# A nanobody against a sigma factor domain protein

The surface this nanobody covers is mostly helical, with methionine, leucine and proline side chains lying among histidines, glutamines and charged groups. It belongs to an RNA polymerase sigma factor 70 region 4 type 2 domain-containing protein from Cupriavidus. Every structure and outcome here is a computed view of the interface, not a laboratory measurement.

Target: MASNDWVKDRLRSWAAWLHKGNGGRGYGESSLTIDEARTVPVRPFVATFEDECERTHKAVLKLPLDMRKVAMGFYVDGLPACDVAKRVKVSERQAYHMKKTLHVMVKYCLENQNVKRPPFHLLLQSVQ

Starting nanobody: QVQLQESGGGLVQAGGSLRLSCAVSGSSFSIPSMDWYRQAPGKQRELVASLDSSGDTDYADSVKGRFTITRDNAKNTVYLQMNSLKPEDTAVYYCHAFIFLSDSEEGFHHYWGQGTQVTVSS

The predicted pose of the binder on its target:
Amino acid sequence: MASNDWVKDRLRSWAAWLHKGNGGRGYGESSLTIDEARTVPVRPFVATFEDECERTHKAVLKLPLDMRKVAMGFYVDGLPACDVAKRVKVSERQAYHMKKTLHVMVKYCLENQNVKRPPFHLLLQSVQ
Amino acid sequence: QVQLQESGGGLVQAGGSLRLSCAVSGSSFSIPSMDWYRQAPGKQRELVASLDSSGDTDYADSVKGRFTITRDNAKNTVYLQMNSLKPEDTAVYYCHAFIFLSDSEEGFHHYWGQGTQVTVSS
């Protein structure tokens, strides 16, 4: 198992959490709720799912533009790699590479939540 | 200011071998995802082999089992070992890098080498 399997699960949960905000239009919390209302956790009874989704959302917001588009494409919109590739103007192979990079970046952000400007270029240099 | 420099091309008889090299220079970049493309006369450029930043490889069906892509991180150099060469492998081979830059809001950038000619005679 790749060391980033739990990161994939966090992104899947985050995507479901975003769709819940959109799927219940009668509750009116779609994009605005996702971006703003979840900045301060509310914990009446250990809302771990909500806490983790808010932390994942904040991690995605720290990513460069192309990486945010990759996260939205693969996880929120459920697009195949060929369609994600079109969205970010790369080859399908490069889109898969960006997906792997997404997992590395999100893992770092989740493990280092206090870092406002993650040093992604150093992170991606591997162990040197 | 990332630069790619290819070398190792040339003329070889069918059945022979060549090793292409692509050196990456510059500063403040991630470990690149490195690719080799080729373009034969009158054809579109096609992907031949790729090696992503995590070490995963992929190959075009036409070269599987004959070509091997490797990297020497200490030298920032990627290699394409080409064995059992065929006349159909005659092309200009291009090194391509897909690199994350530290100060870019866009994230990833593309860099291309100048190309190196490989000619396989029958």

Numbering runs sequentially along each chain rather than by an antibody scheme. Of the binding loops, CDR1 initially meets target His97, Leu124 and Gln125, CDR2 reaches target Arg93 and Lys100, and CDR3 lays Phe98, Phe100 and Phe108 across largely nonpolar ground. Each mutant is made from, and compared with, the best design so far, called the reference.

## CDR1 and its neighbours

Binder Ser30 rests against target Leu124. What does the much larger side chain of Ser30Tyr do?

Result: A large predicted gain, and this mutant becomes the reference. Tyr30 lies against target Leu124, Gln125 and Gln128 and hydrogen-bonds to Gln128, probably covering surface that serine cannot reach. Elsewhere, binder His110 gains a hydrogen bond to the backbone of target Lys89, binder Ser50 leaves target Arg93, and binder Asp52 and Asp56 lose their salt bridges to target Lys100.

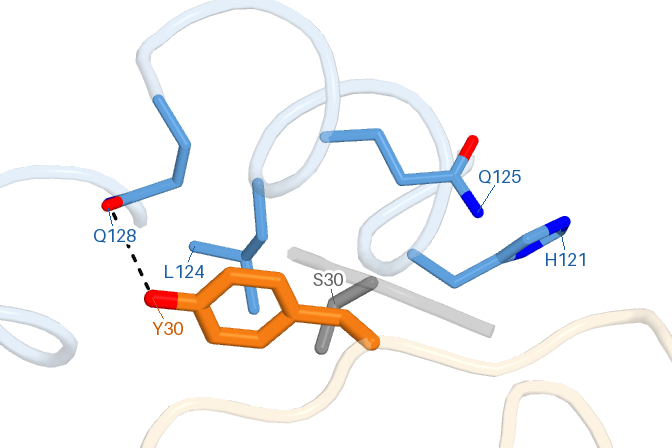
Ser30Tyr, with the old side chain in gray, the new one in orange, and target His121, Leu124, Gln125 and Gln128 in blue. Throughout, dashed lines are the polar contacts of just the one model drawn; some don't hold up in repeat predictions, and the text doesn't count them.

Binder Pro32 grazes target His97, and binder Asp52 now has no lasting partner. How do Pro32Tyr and Asp52Leu fare together?

Result: The pair is expected to hurt badly. The mutant cannot be placed reliably on the target, so there are no contacts to explain why.

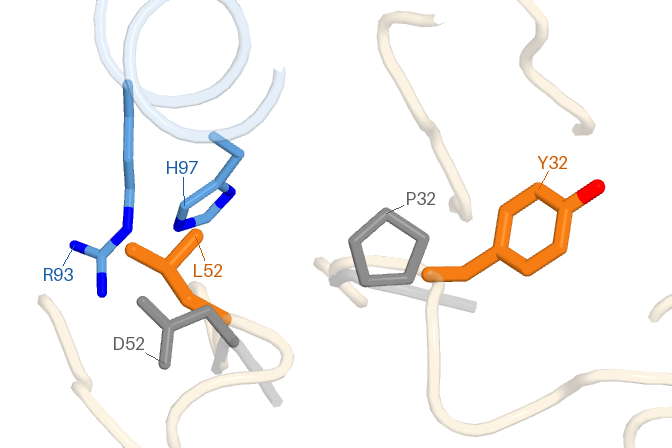
Asp52Leu and Pro32Tyr, overlaid on the reference pose, with target Arg93 and His97.

What about Pro32Tyr alone, replacing only that light touch on target His97?

Result: Again a large predicted loss, with no dependable placement. This change is enough to do the damage, perhaps because proline's rigid ring shapes CDR1 or because tyrosine does not fit.

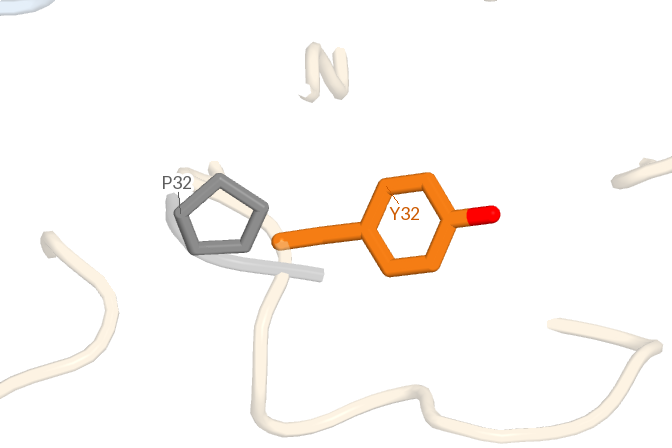
Pro32Tyr, overlaid on the reference pose, with no target residue near enough to draw.

## CDR1 and CDR3 near target Gln94 and His121

Binder Ser33 brushes target Gln94, while binder Ser102 sits against target His121. What follows from Ser33Gly with Ser102Glu?

Result: A large loss is predicted, and the binding geometry becomes uncertain. Glycine may loosen CDR1, but this mutant cannot separate the two changes.

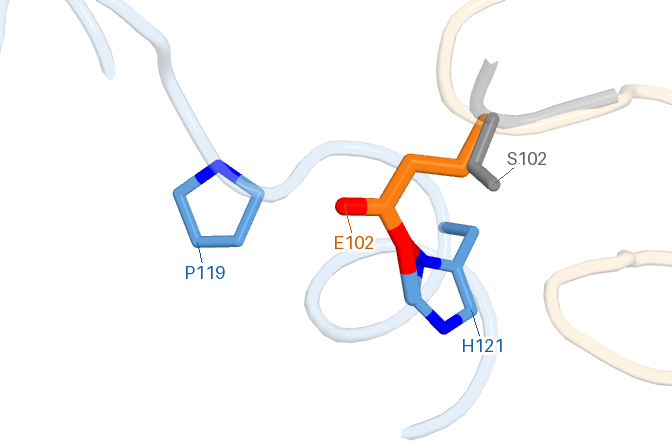
Ser102Glu beside target Pro119 and His121.

And if Ser102Glu is the only change, swapping the serine on target His121 for a longer, acidic side chain?

Result: This too is expected to hurt greatly. Yet Glu102 contacts target Pro119 and His121, and hydrogen-bonds to the His121 side chain and the backbone of target Phe120 and His121. These attractive-looking contacts do not explain the loss.

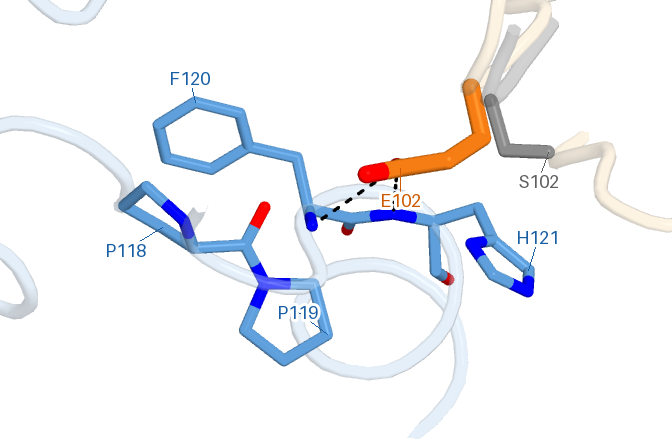
Ser102Glu with target Pro118, Pro119, Phe120 and His121.

Binder His110 hydrogen-bonds to the backbone of target Lys89. What happens with His110Asp?

Result: The predicted loss is large. Asp110 bonds to target Gln94 instead, and binder Asp35 gains a salt bridge to target Arg93. Histidine can donate a hydrogen bond to a backbone carbonyl and charged aspartate cannot, so the new pairings may be poor compensation.

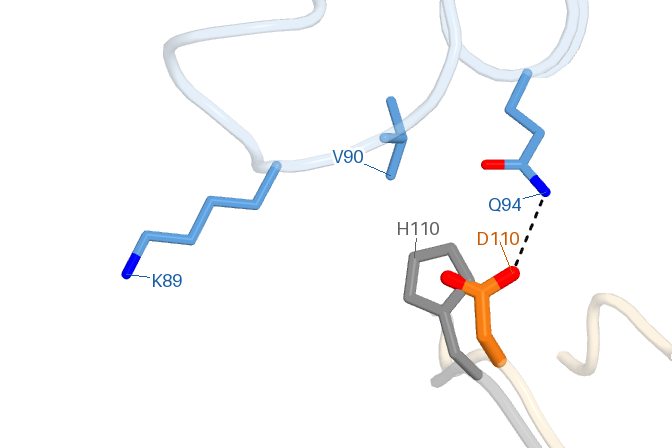
His110Asp with target Lys89, Val90 and Gln94.

## Around the target's C-terminal end

Binder Tyr30 touches target Leu124, Gln125 and Gln128, with a hydrogen bond to the last, and binder Asp35 just reaches target Gln94. What do Tyr30Phe and Asp35Pro do?

Result: They bring a large predicted loss and leave the placement in doubt. Phenylalanine lacks the hydroxyl, and proline may distort the strand following CDR1; either could be responsible.

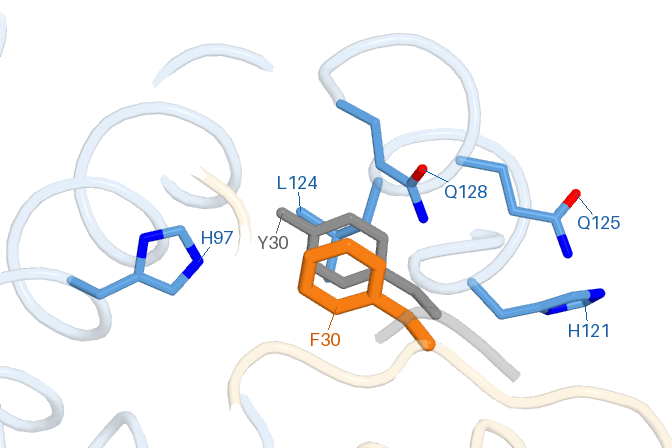
Tyr30Phe with target His97, His121, Leu124, Gln125 and Gln128.

Like Tyr30, binder Ser53 hydrogen-bonds to target Gln128. How does Tyr30Asp with Ser53Gly compare?

Result: This mutant is expected to suffer heavily, and no clear binding mode emerges. Removing both an aromatic ring and a serine hydroxyl plausibly weakens the hold on this end of the target.

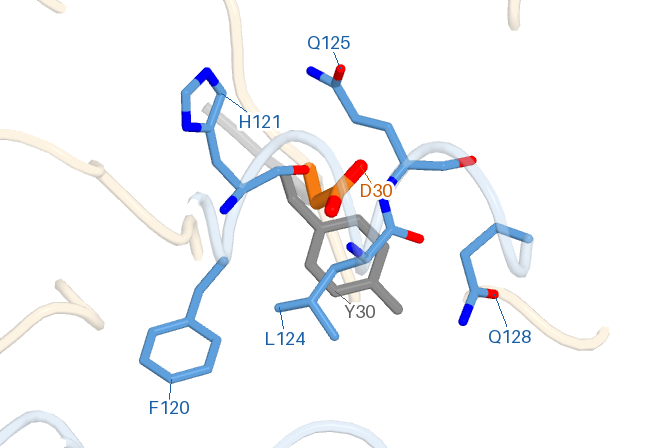
Tyr30Asp, overlaid on the reference pose, near target His121, Leu124, Gln125 and Gln128.

Binder Ser28 skims target His121, and binder Thr57 makes no consistent contact. What comes of Ser28Asn and Thr57Val?

Result: The prediction is essentially unchanged, and neither change is kept. Asn28 still only skims target His121, and Val57 grazes target Arg93. Both seem too peripheral for these modest swaps to matter.

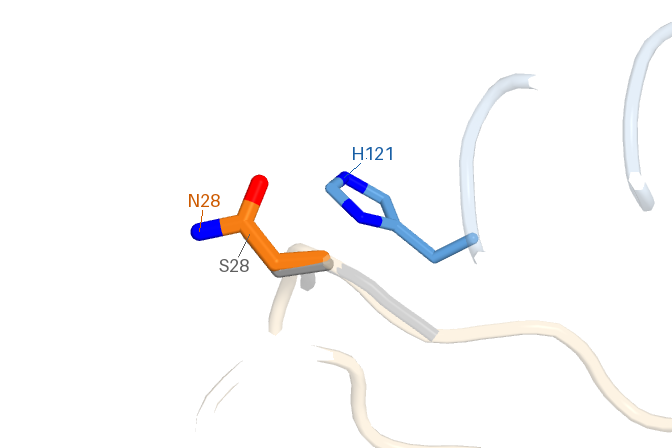
Ser28Asn beside target His121.

## CDR2 and CDR3 on the target's helices

Binder Phe108 nestles against target Met67, Met98 and Thr101, its backbone hydrogen-bonded to target Asp66. Binder Asp52 remains unengaged. What is the effect of Asp52Ser with Phe108Lys?

Result: A large predicted loss, without a trustworthy pose. A charged lysine among methionines is the likelier cause, though it is not tested alone.

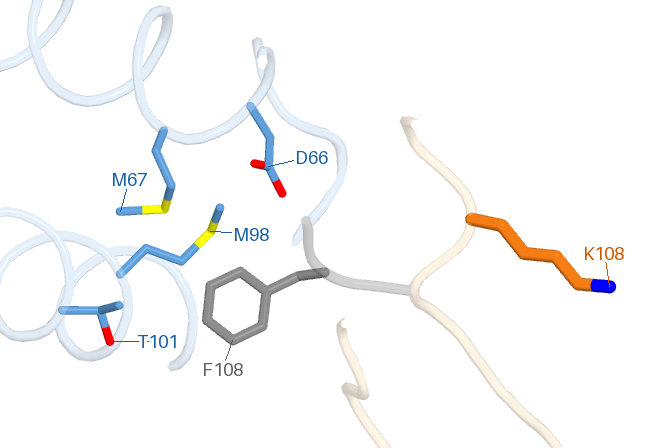
Phe108Lys, overlaid on the reference pose, with target Asp66, Met67, Met98 and Thr101.

With binder Asp52 still lacking a partner and binder Ser102 against target His121, what happens when Asp52Leu and Ser102Glu are combined?

Result: The combination is expected to help, and it becomes the reference, with Tyr30 retained. Leu52 settles against target Arg93 and His97, while Glu102 repeats its earlier contacts with target Pro119, Phe120 and His121. Binder Ser33, Ser50 and Ser53 gain hydrogen bonds to target Gln94, Arg93 and His97, respectively. Binder Phe100 gives up target Leu124, and binder Phe108 gives up target Thr101.

Since Ser102Glu alone is a predicted loss, Leu52 makes the difference in this background. It may seat CDR2 by lying along the arginine's hydrocarbon stem and the histidine ring. Leu52 is never tried alone, so whether Glu102 adds anything beside it is unknown.

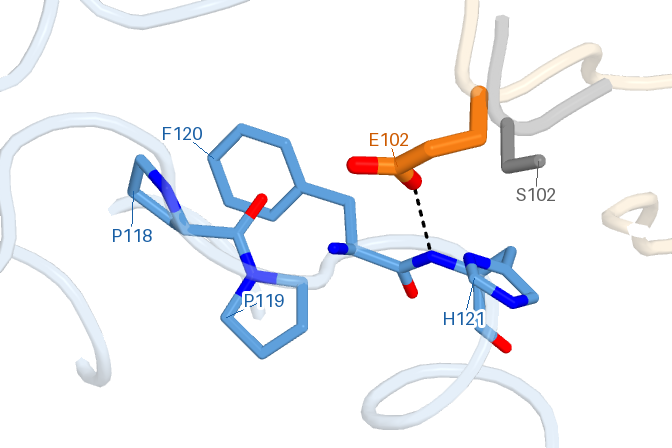
Ser102Glu with target Pro118 through His121.

The backbone of binder Asp56 now hydrogen-bonds to target Arg93, and binder Phe108 keeps its contacts with target Asp66, Met67 and Met98. Where do Asp56Glu and Phe108Val lead?

Result: To a large predicted loss and an unresolved pose. Valine is nonpolar but may be too short to reach the methionines; the longer acid could also contribute.

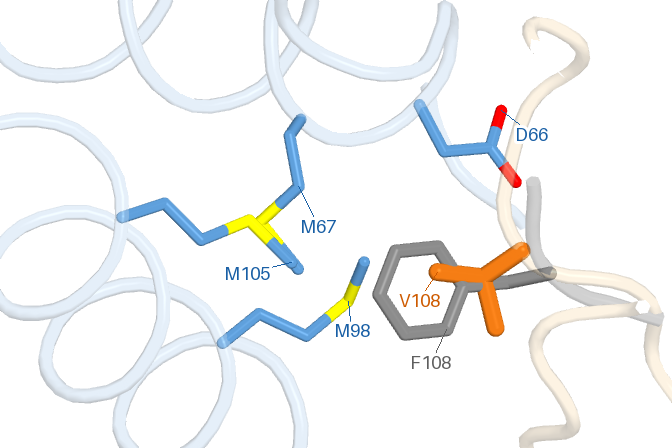
Phe108Val with target Asp66, Met67, Met98 and Met105.

Given that binder Asp56 holds target Arg93 through its backbone, what does Asp56Tyr do by itself?

Result: It is expected to hurt severely. Tyr56 leans on target Arg93, but binder Ser50 loses its hydrogen bond to that arginine and binder Asp58 loses contact with it. A short acid may suit this polar cluster better than a larger side chain.

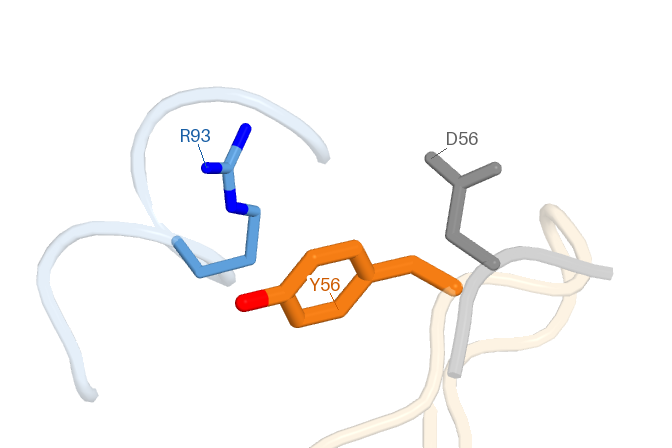
Asp56Tyr beside target Arg93.

Binder Leu52 lies on target Arg93 and His97, and binder Phe100 sits among target Pro64, Met105, Phe120 and His121. How do Leu52Gln and Phe100Asn fare?

Result: The mutant takes a large predicted loss and has no reliable placement. Polar amides probably substitute poorly for nonpolar packing, although each one's share is unknown.

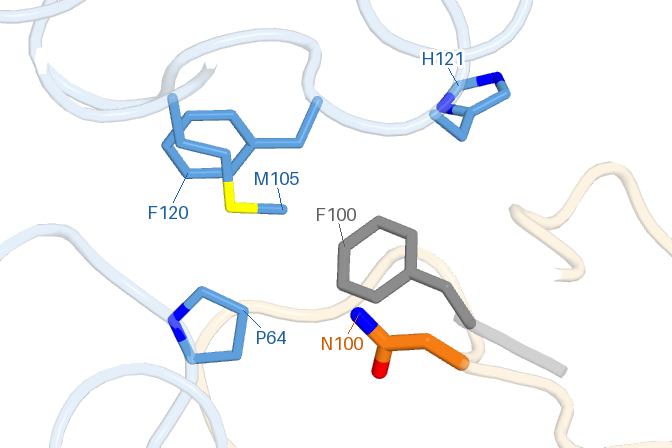
Phe100Asn, overlaid on the reference pose, with target Pro64, Met105, Phe120 and His121.

## The patches around target Asp66 and Leu124

Binder Glu106 pairs backbone to backbone with target Asp66, and binder Phe108 also bonds to that residue while covering target Met67 and Met98. What about Glu106Met with Phe108Arg?

Result: These changes are expected to hurt a great deal, and the pose is uncertain. Arginine may suit the methionines poorly, but losing the glutamate could matter too.

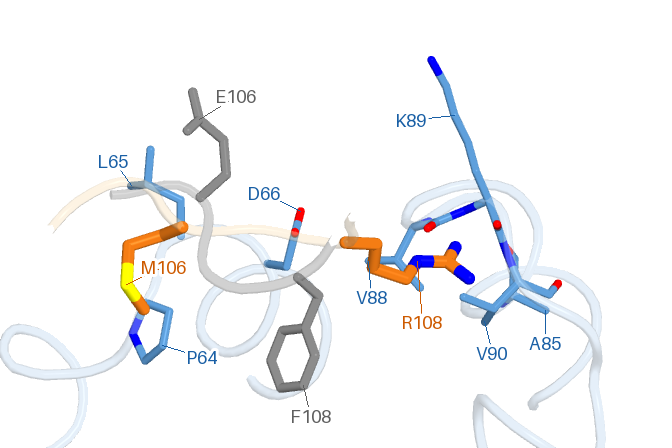
Phe108Arg and Glu106Met, overlaid on the reference pose, with target residues including Pro64, Leu65, Asp66, Lys89 and Val90.

In this reference, binder Tyr30 rests on target His121, Leu124 and Gln125, and binder Ser54 lightly touches target His97. What do Tyr30Trp and Ser54Lys bring?

Result: A large predicted loss, with no well-defined complex. Tryptophan may be too bulky, or lysine unwelcome near the basic residues of the target helix.

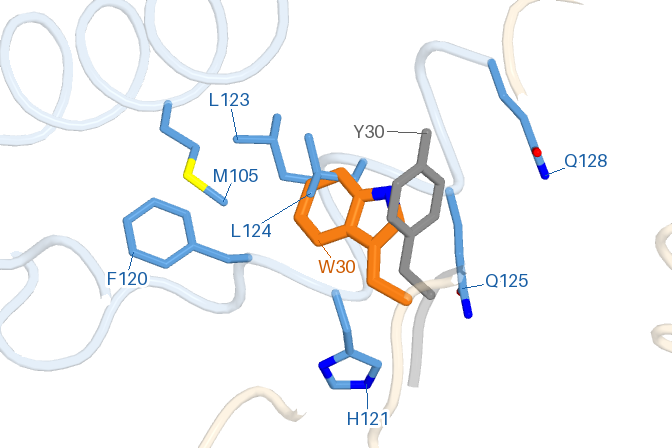
Tyr30Trp, overlaid on the reference pose, with target residues including Phe120, His121, Leu124 and Gln125.

Binder Glu106 meets target Asp66 through a main-chain hydrogen bond. What happens when Glu106Gly removes its side chain?

Result: This single change is expected to hurt badly, and the binder's position is left unsettled. Glycine's flexibility may disorder this stretch of CDR3, or the negative charge may matter, which would also fit the mutant carrying Glu106Met.

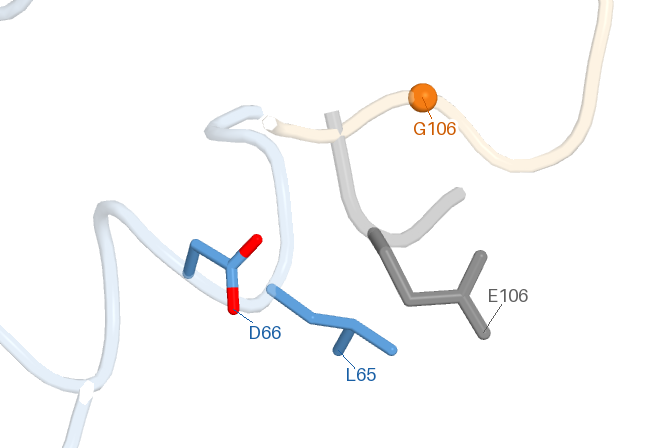
Glu106Gly, overlaid on the reference pose, with target Leu65 and Asp66.

## The whole interface

The best design carries Ser30Tyr, Asp52Leu and Ser102Glu. It is a large predicted gain over the start, and its interface is modelled with confidence.

Final nanobody: QVQLQESGGGLVQAGGSLRLSCAVSGSSFYIPSMDWYRQAPGKQRELVASLLSSGDTDYADSVKGRFTITRDNAKNTVYLQMNSLKPEDTAVYYCHAFIFLEDSEEGFHHYWGQGTQVTVSS

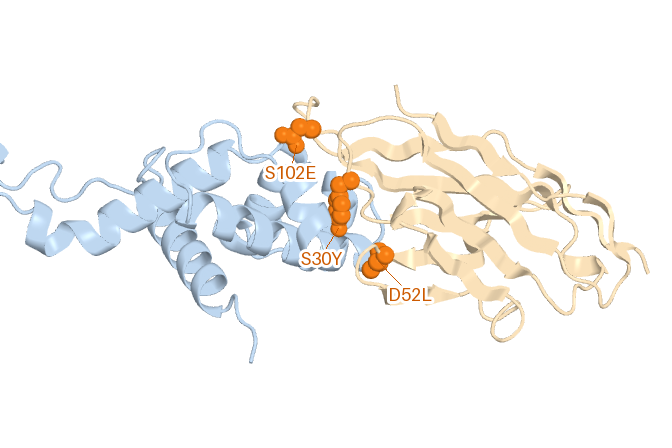
The final complex, with the target in pale blue, the binder in pale orange and the side chains that differ from the start as orange spheres.

The predictions favor an aromatic core in CDR3: binder Phe98 on target Val90, Gln94 and Met98, binder Phe100 among target Pro64, Met105, Phe120 and His121, and binder Phe108 on target Met67 and Met98. That evidence is indirect, since Phe98 is never changed and the others change only in pairs. Beside the core, they favor tyrosine at binder position 30 for the target's C-terminal helix, and leucine at 52 for target Arg93 and His97. Glutamate at 102 is favored only in that leucine's company.

Polar contacts complete the modelled interface. Binder serines 33, 50 and 53 and Asp56 engage target Arg93, Gln94 and His97, binder His110 holds the backbone of target Lys89, and the CDR3 backbone pairs with target Leu65 and Asp66.

In the binder, the predictions argue against tyrosine at 32 or 56, aspartate at 110 and glycine at 106 and, less directly, against replacing Tyr30 or putting smaller or charged residues in place of Phe100 and Phe108. They favor keeping Pro32, Asp56 and Glu106, even though these meet the target only lightly or through their backbones.